Engineer: The target is a Tetracyclin repressor-like C-terminal group 31 domain-containing protein from Actinomycetes.

Target sequence: MSCAAEFELFLLAARDPALRRSTDRWLDALADFARQYTDDPDRVRAVVAAIDGLLLQALLTSRPPTATEFEAVLRTLLPQA

Starting minibinder: SNELAARFFERMLPVIAQGLRYAAENGDPEELRREVERYADLYADAFELSEEQRERVAELFRRYAEEGSEEALEELARLVREAAQ

Predicted structure:
Amino acid sequence: MSCAAEFELFLLAARDPALRRSTDRWLDALADFARQYTDDPDRVRAVVAAIDGLLLQALLTSRPPTATEFEAVLRTLLPQA
Amino acid sequence: SNELAARFFERMLPVIAQGLRYAAENGDPEELRREVERYADLYADAFELSEEQRERVAELFRRYAEEGSEEALEELARLVREAAQ
């Protein structure tokens, strides 16, 4: 699921149940990943938001974040991981 | 070391692939092509893939997204798992 398509998908999800299910599945998967490393629901939410933002940058910008930058953000939010 | 990034992309492979398939059915073909290349780059960075391997990942994502080829997804998973070892 791409971040650029995800923003457009949010705008369309109110009209299409299949689209809403795909978005929910994506967000649930991100949260499940974060929960492997933390029980704090606020930290889980922060990781989900950060991953979505990084993927948006990866798809929309001329200087997408690298895996190293992904790692750095994840380490910042999951310091004991 | 990109251990968390690699673990993220390995775990999310089937979900990313499904998102690309949804985009292929519902979106702009040029946007799909761009997304496929960007995810292949992210996998290549996270797993230190050769350019040949990156091109293979991109082709397999495209085949799954456009054709629904379960064989392509299985090969993708194998390639990523082997690179993770």
């Amino acid at each position: 699921m791409s971040c650029a398509a995800e923003f457009e998908l949010f705008l369309l999800a109110a009209r299409d149940p299949a689209l809403r299910r795909s978005t929910d599945r994506w967000l649930d998967a991100l949260a499940d990943f974060a929960r492997q490393y933390t029980d704090d629901p606020d930290r889980v939410r922060a990781v989900v938001a950060a991953i979505d933002g990084l993927l948006l940058q990866a798809l929309l910008t001329s200087r997408p974040p690298t895996a190293t930058e992904f790692e750095a953000v994840l380490r910042t939010l999951l310091p004991q991981a | 070391s990109n251990e968390l990034a690699a673990r993220f992309f390995e775990r999310m492979l089937p979900v990313i692939a499904q998102g690309l398939r949804y985009a292929a059915e519902n979106g702009d073909p040029e946007e799909l092509r761009r997304e496929v290349e960007r995810y292949a780059d992210l996998y290549a960075d996270a797993f230190e893939l050769s350019e040949e391997q990156r091109e293979r990942v991109a082709e397999l994502f495209r085949r799954y997204a456009e054709e629904g080829s379960e064989e392509a997804l299985e090969e993708l998973a194998r390639l990523v798992r082997e690179a993770a070892q």

Analyst: Every structure and outcome here is computed, and no affinity has been measured.

Engineer: What does Y22H do in the binder's first helix?

Analyst: Predicted affinity decreases sharply. The tyrosine rests against target L9, whereas the histidine meets target A18 and hydrogen-bonds to R21, with the binder in a different pose. The smaller, more polar ring may be less able to hold the original arrangement. The starting sequence remains the working design.

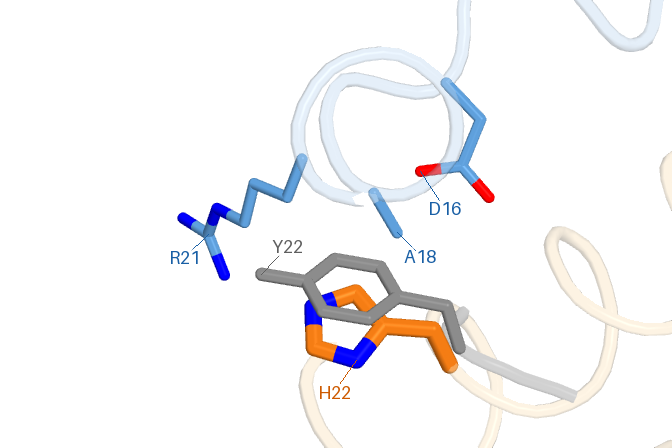
Y22H near target D16, A18 and R21, with the old binder laid onto the new pose, the old side chain gray, the new one orange and target residues blue. Dashes in these pictures mark polar contacts in a single prediction; the text counts only contacts that most of the models share.

Engineer: How about L4Q, near the start of that helix?

Analyst: It is predicted to be very harmful. The leucine nestles among target Y37, E71, L74, R75 and A81, and its backbone hydrogen-bonds to E71. With glutamine, no reliable pose emerges. A polar amide probably suits this largely nonpolar contact poorly.

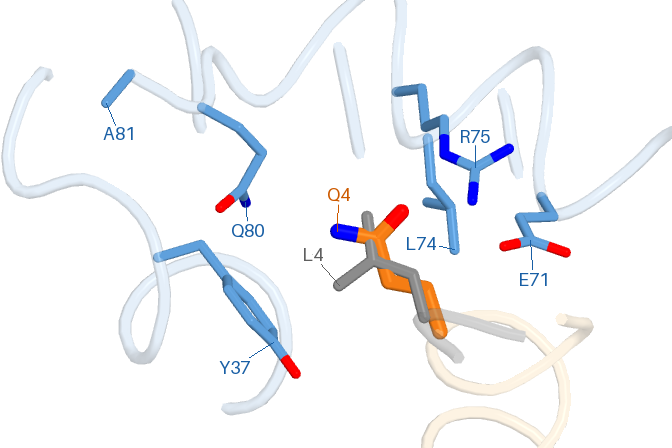
L4Q with target Y37, E71, L74, R75, Q80 and A81.

Engineer: And L4R at the same position?

Analyst: That is predicted to diminish binding greatly. Arginine keeps the backbone bond and still touches target E71, L74 and R75, but it loses Y37 and A81, and the pose shifts. Its positive charge also sits close to that of target R75, which may add repulsion to the poorer fit.

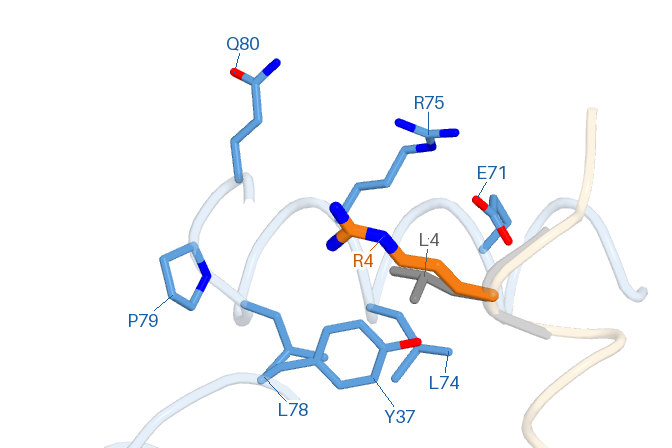
L4R with target Y37, E71, L74, R75, L78, P79 and Q80.

Engineer: What happens with F9K, also in the first helix?

Analyst: Predicted affinity decreases steeply. The phenylalanine lies against target F70, one aromatic ring meeting another, while the lysine variant has no dependable placement. A flexible, charged chain is probably a poor substitute for that broad nonpolar surface.

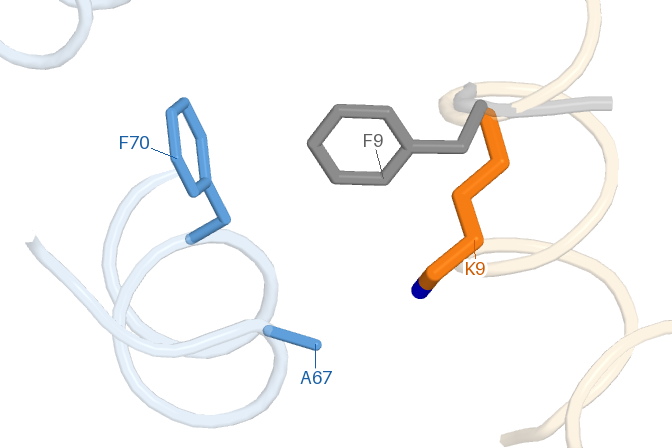
F9K with target A67 and F70.

Engineer: Two residues earlier, what does R7Y do?

Analyst: The change is predicted to be strongly harmful. Arginine hydrogen-bonds to target Y37, and with tyrosine the complex cannot be modelled with confidence. The rigid ring may be hard to accommodate, though this variant cannot separate that from the loss of the bond.

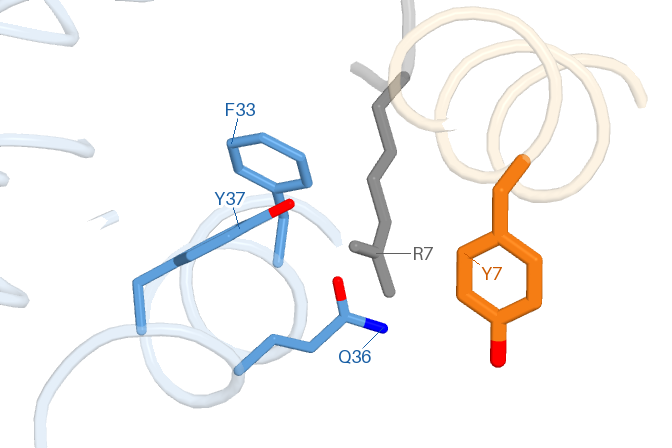
R7Y near target F33, Q36 and Y37, with the variant laid onto the earlier design's pose.

Engineer: One helical turn along, how does R11I fare?

Analyst: It is predicted to diminish binding severely. The arginine leans on target F33, and isoleucine leaves the binder without a trustworthy pose. A nonpolar residue might seem suited to phenylalanine, but isoleucine branches right beside the backbone, and that shape may fit badly here.

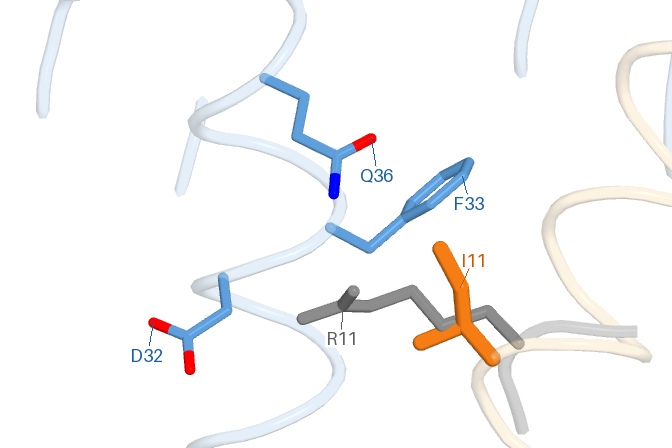
R11I with target D32, F33 and Q36.

Engineer: What about R38K, in the binder's second helix?

Analyst: There is a large decrease in predicted affinity. Arginine hydrogen-bonds to the backbone of target A58 and T61 and touches L59 and P64. Lysine retains the charge but yields no convincing pose. It lacks arginine's flat, branched set of hydrogen-bond donors, which may matter in this particular arrangement.

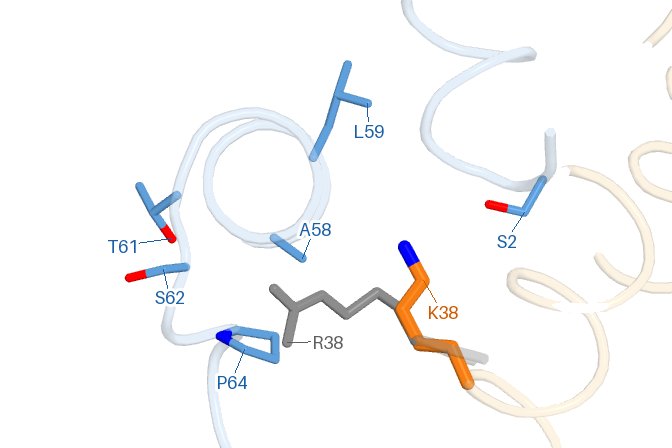
R38K with target S2, A58, L59, T61, S62 and P64.

Engineer: What comes of L79I, in the binder's fourth helix?

Analyst: Predicted affinity increases, and this variant becomes the working design. Neither leucine nor isoleucine makes a lasting contact with the target, so the contacts do not explain the gain. An effect on the binder's own helix packing is possible.

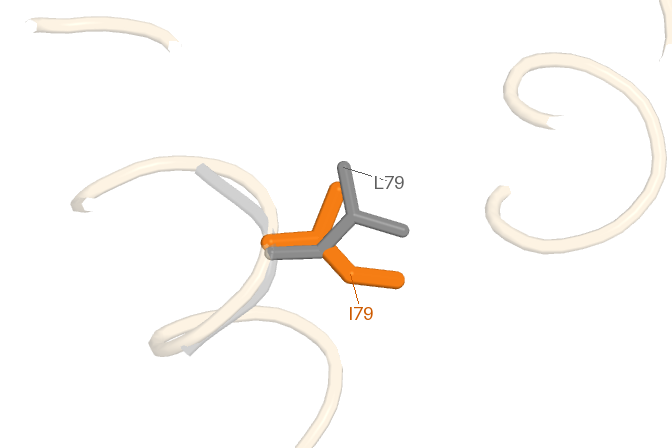
L79I, with no target residue close enough to be drawn.

Engineer: With I79 in place, what does A46M do in the second helix?

Analyst: It is predicted to boost binding, so it joins the working design. Alanine only grazes target A67. Methionine reaches P65, T66, A67 and F70, and its backbone hydrogen-bonds to that of A67. The long, flexible, nonpolar side chain seems to fill space that alanine leaves empty.

Other contacts rearrange too. Binder A5 picks up target A67, binder D45 meets P64, and binder R38 meets M1. Meanwhile, binder I16 leaves target W26, and R38 gives up its bonds to A58 and T61.

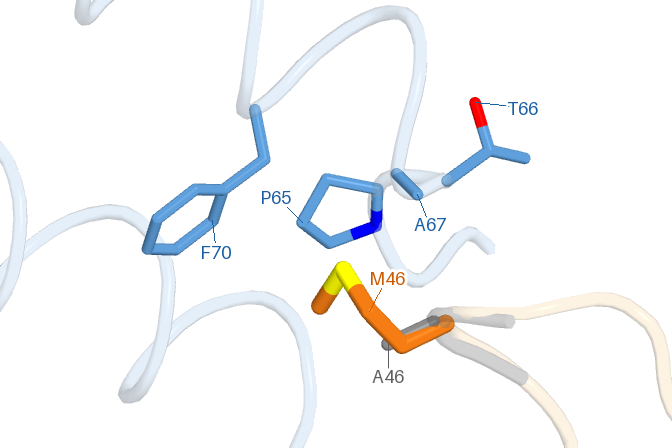
A46M with target P65, T66, A67 and F70, the old binder laid onto the new pose.

Engineer: Next door, what is the effect of D45T?

Analyst: It is predicted to be harmful, so aspartate stays. Both residues touch target P64, but with threonine, binder A5 loses target A67 and binder M46 loses P65. The branched side chain may slightly disturb how its neighbours sit.

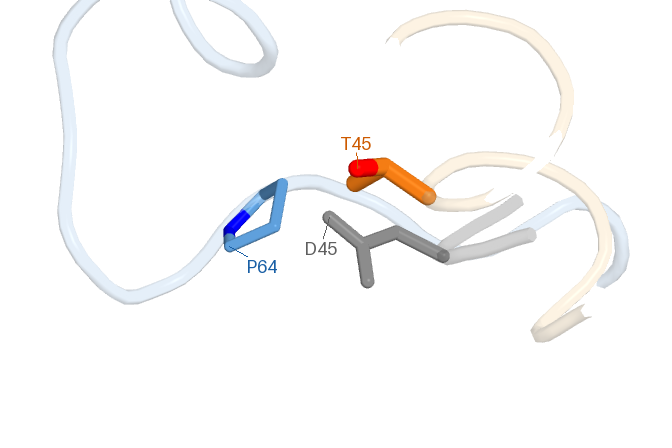
D45T with target P64.

Engineer: Back in the first helix, how does F9I compare with the working design?

Analyst: Predicted affinity decreases substantially. Phenylalanine now touches both target L55 and F70, and isoleucine holds neither. Binder R11 gains target A29, but binder R38 loses M1 and M46 loses P65. Taken with the lysine result, this suggests that the position needs the ring's reach and shape as well as nonpolar character.

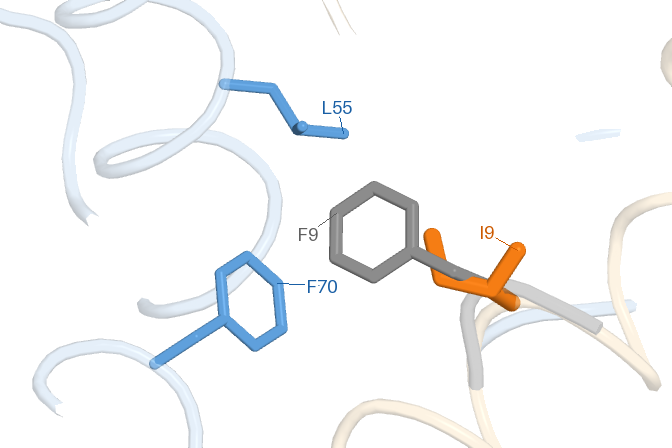
F9I with target L55 and F70.

Engineer: What if the charge at binder position 38 is reversed, with R38D?

Analyst: That is predicted to be harmless, with no real gain, and is not kept. Here arginine touches target M1 and L59 and hydrogen-bonds to the backbone of M1. Aspartate makes no persistent target contact, and binder V15 loses W26. The arginine's contacts therefore look dispensable now. Lysine was assessed when those contacts were different, which may account for the contrast.

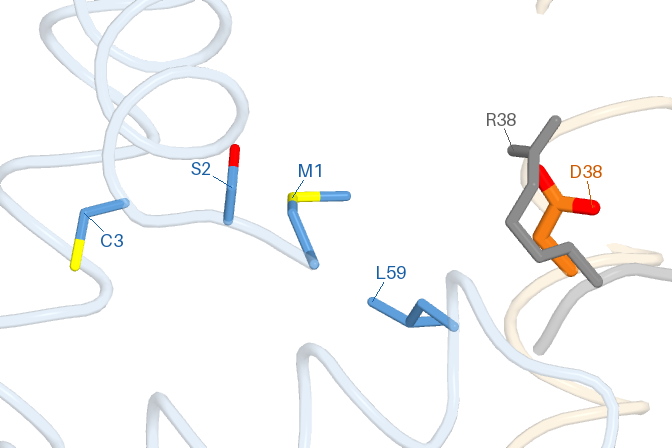
R38D with target M1, S2, C3 and L59.

Engineer: How does the binder respond to L4F?

Analyst: The change is predicted to diminish binding markedly. Phenylalanine keeps all of leucine's partners and adds target L78. Elsewhere, binder I16 regains target W26, Y39 meets L59, and D45 hydrogen-bonds to the backbone of A67. However, binder A5, R38 and D45 lose their packing against target A67, M1 and P64, respectively.

The contacts alone do not explain so large a drop. Since glutamine and arginine also fare badly, the site appears to prefer leucine's size and shape along with its nonpolar chemistry.

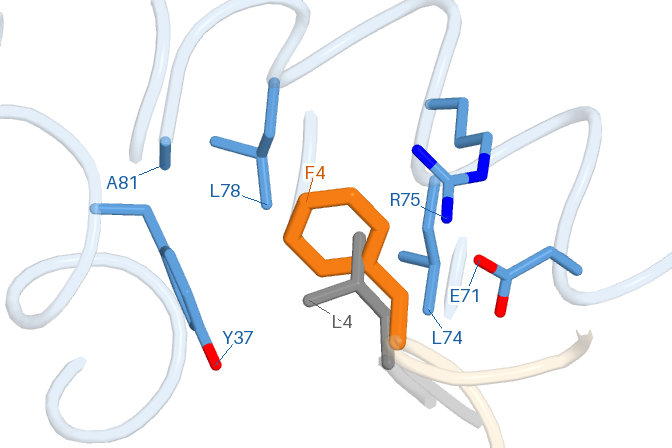
L4F with target Y37, E71, L74, R75, L78 and A81.

Engineer: What does a neutral residue do at binder position 38, as in R38N?

Analyst: Predicted affinity is essentially unchanged, and arginine stays. Asparagine touches target S2 in place of M1 and L59, without the hydrogen bond to M1. Like aspartate, it suggests that this design needs neither a long side chain nor a positive charge there.

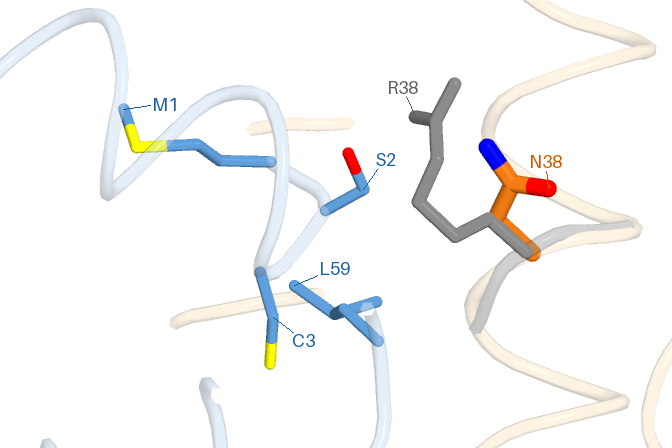
R38N with target M1, S2, C3 and L59.

Engineer: What about trimming a side chain with R11A?

Analyst: It is predicted to be harmless, though no better, so the working design stands. In this design the arginine only brushes target A29 and D32. Alanine just skims F33, and binder R38 loses its packing against target M1. The arginine seems to contribute little, so the earlier isoleucine result may reflect an awkward shape or the different background.

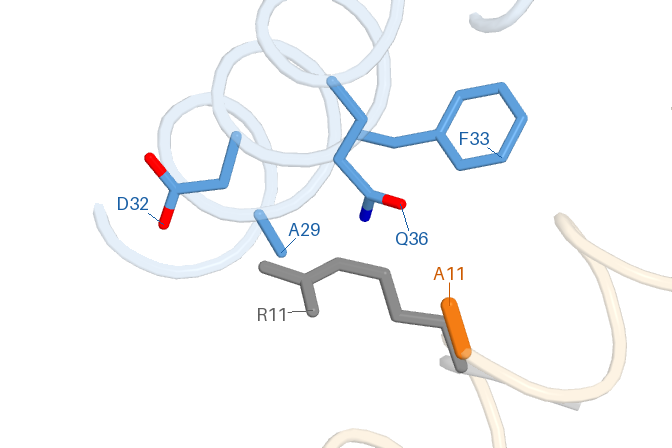
R11A with target A29, D32, F33 and Q36.

Engineer: And the same trim with R7A?

Analyst: Predicted affinity holds about level, and the change is not adopted. The hydrogen bond to target Y37 disappears, leaving alanine in faint contact with F33 and Y37. That bond appears optional here, which points toward bulk as the trouble with tyrosine, although that variant came from the starting design.

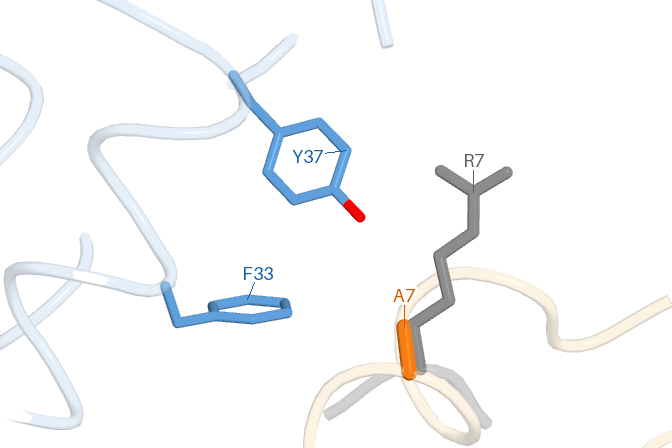
R7A with target F33 and Y37.

Engineer: What does R11H do?

Analyst: It is predicted to be helpful and enters the working design. Where arginine makes only glancing contact with target A29 and D32, histidine hydrogen-bonds to the backbone of A29 and rests against D32 and F33. Binder V15 loses target W26. The compact, polar ring plausibly offers both a flat packing surface and a well-placed hydrogen-bond donor, which alanine and isoleucine side chains lack.

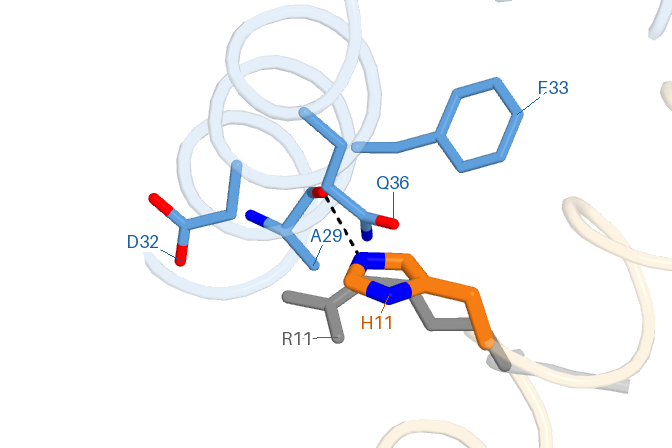
R11H with target A29, D32, F33 and Q36.

Engineer: Which design comes out best overall?

Analyst: The one carrying L79I, A46M and R11H. Its predicted binding is far better than that of the starting design, and its interface is modelled with confidence.

Final sequence: SNELAARFFEHMLPVIAQGLRYAAENGDPEELRREVERYADLYADMFELSEEQRERVAELFRRYAEEGSEEALEELARIVREAAQ

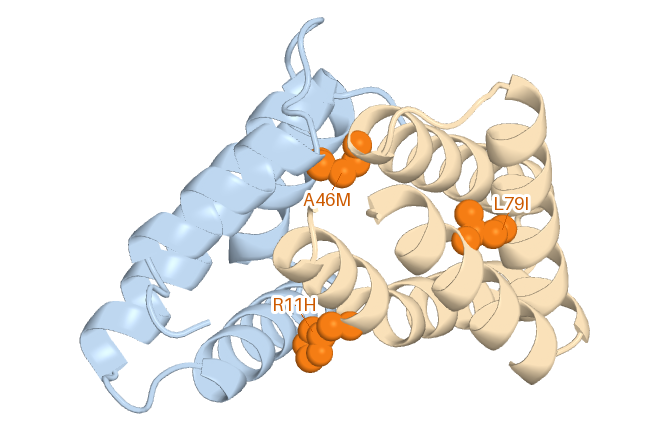
The whole final complex, with the target pale blue, the binder pale orange and the side chains that differ from the start as orange spheres.

Engineer: So what does this target want from a binder?

Analyst: The predictions favor a mostly nonpolar face on the binder's first helix, with leucine at position 4 among target Y37, L74 and their neighbours, and phenylalanine at 9 against target L55 and F70. Binder F8 and M12 extend that face over target W26, L30, F33 and I51, and the backbone of binder residues 3 to 5 hydrogen-bonds to target E71, though no variant isolates those contributions.

They also favor methionine at binder position 46, reaching target P65 to A67 and F70, and histidine at 11, combining packing with a bond to the backbone of target A29. Isoleucine at 79 is preferred for reasons the contacts do not reveal. In the later designs, positions 7 and 11 tolerate alanine, and 38 accepts aspartate or asparagine.

The changes to avoid, by these predictions, are polar, charged or bulkier residues at binder position 4, loss of the ring at 9, and threonine at 45. In the starting design, tyrosine at 7, isoleucine at 11, histidine at 22 and lysine at 38 are also strongly disfavored.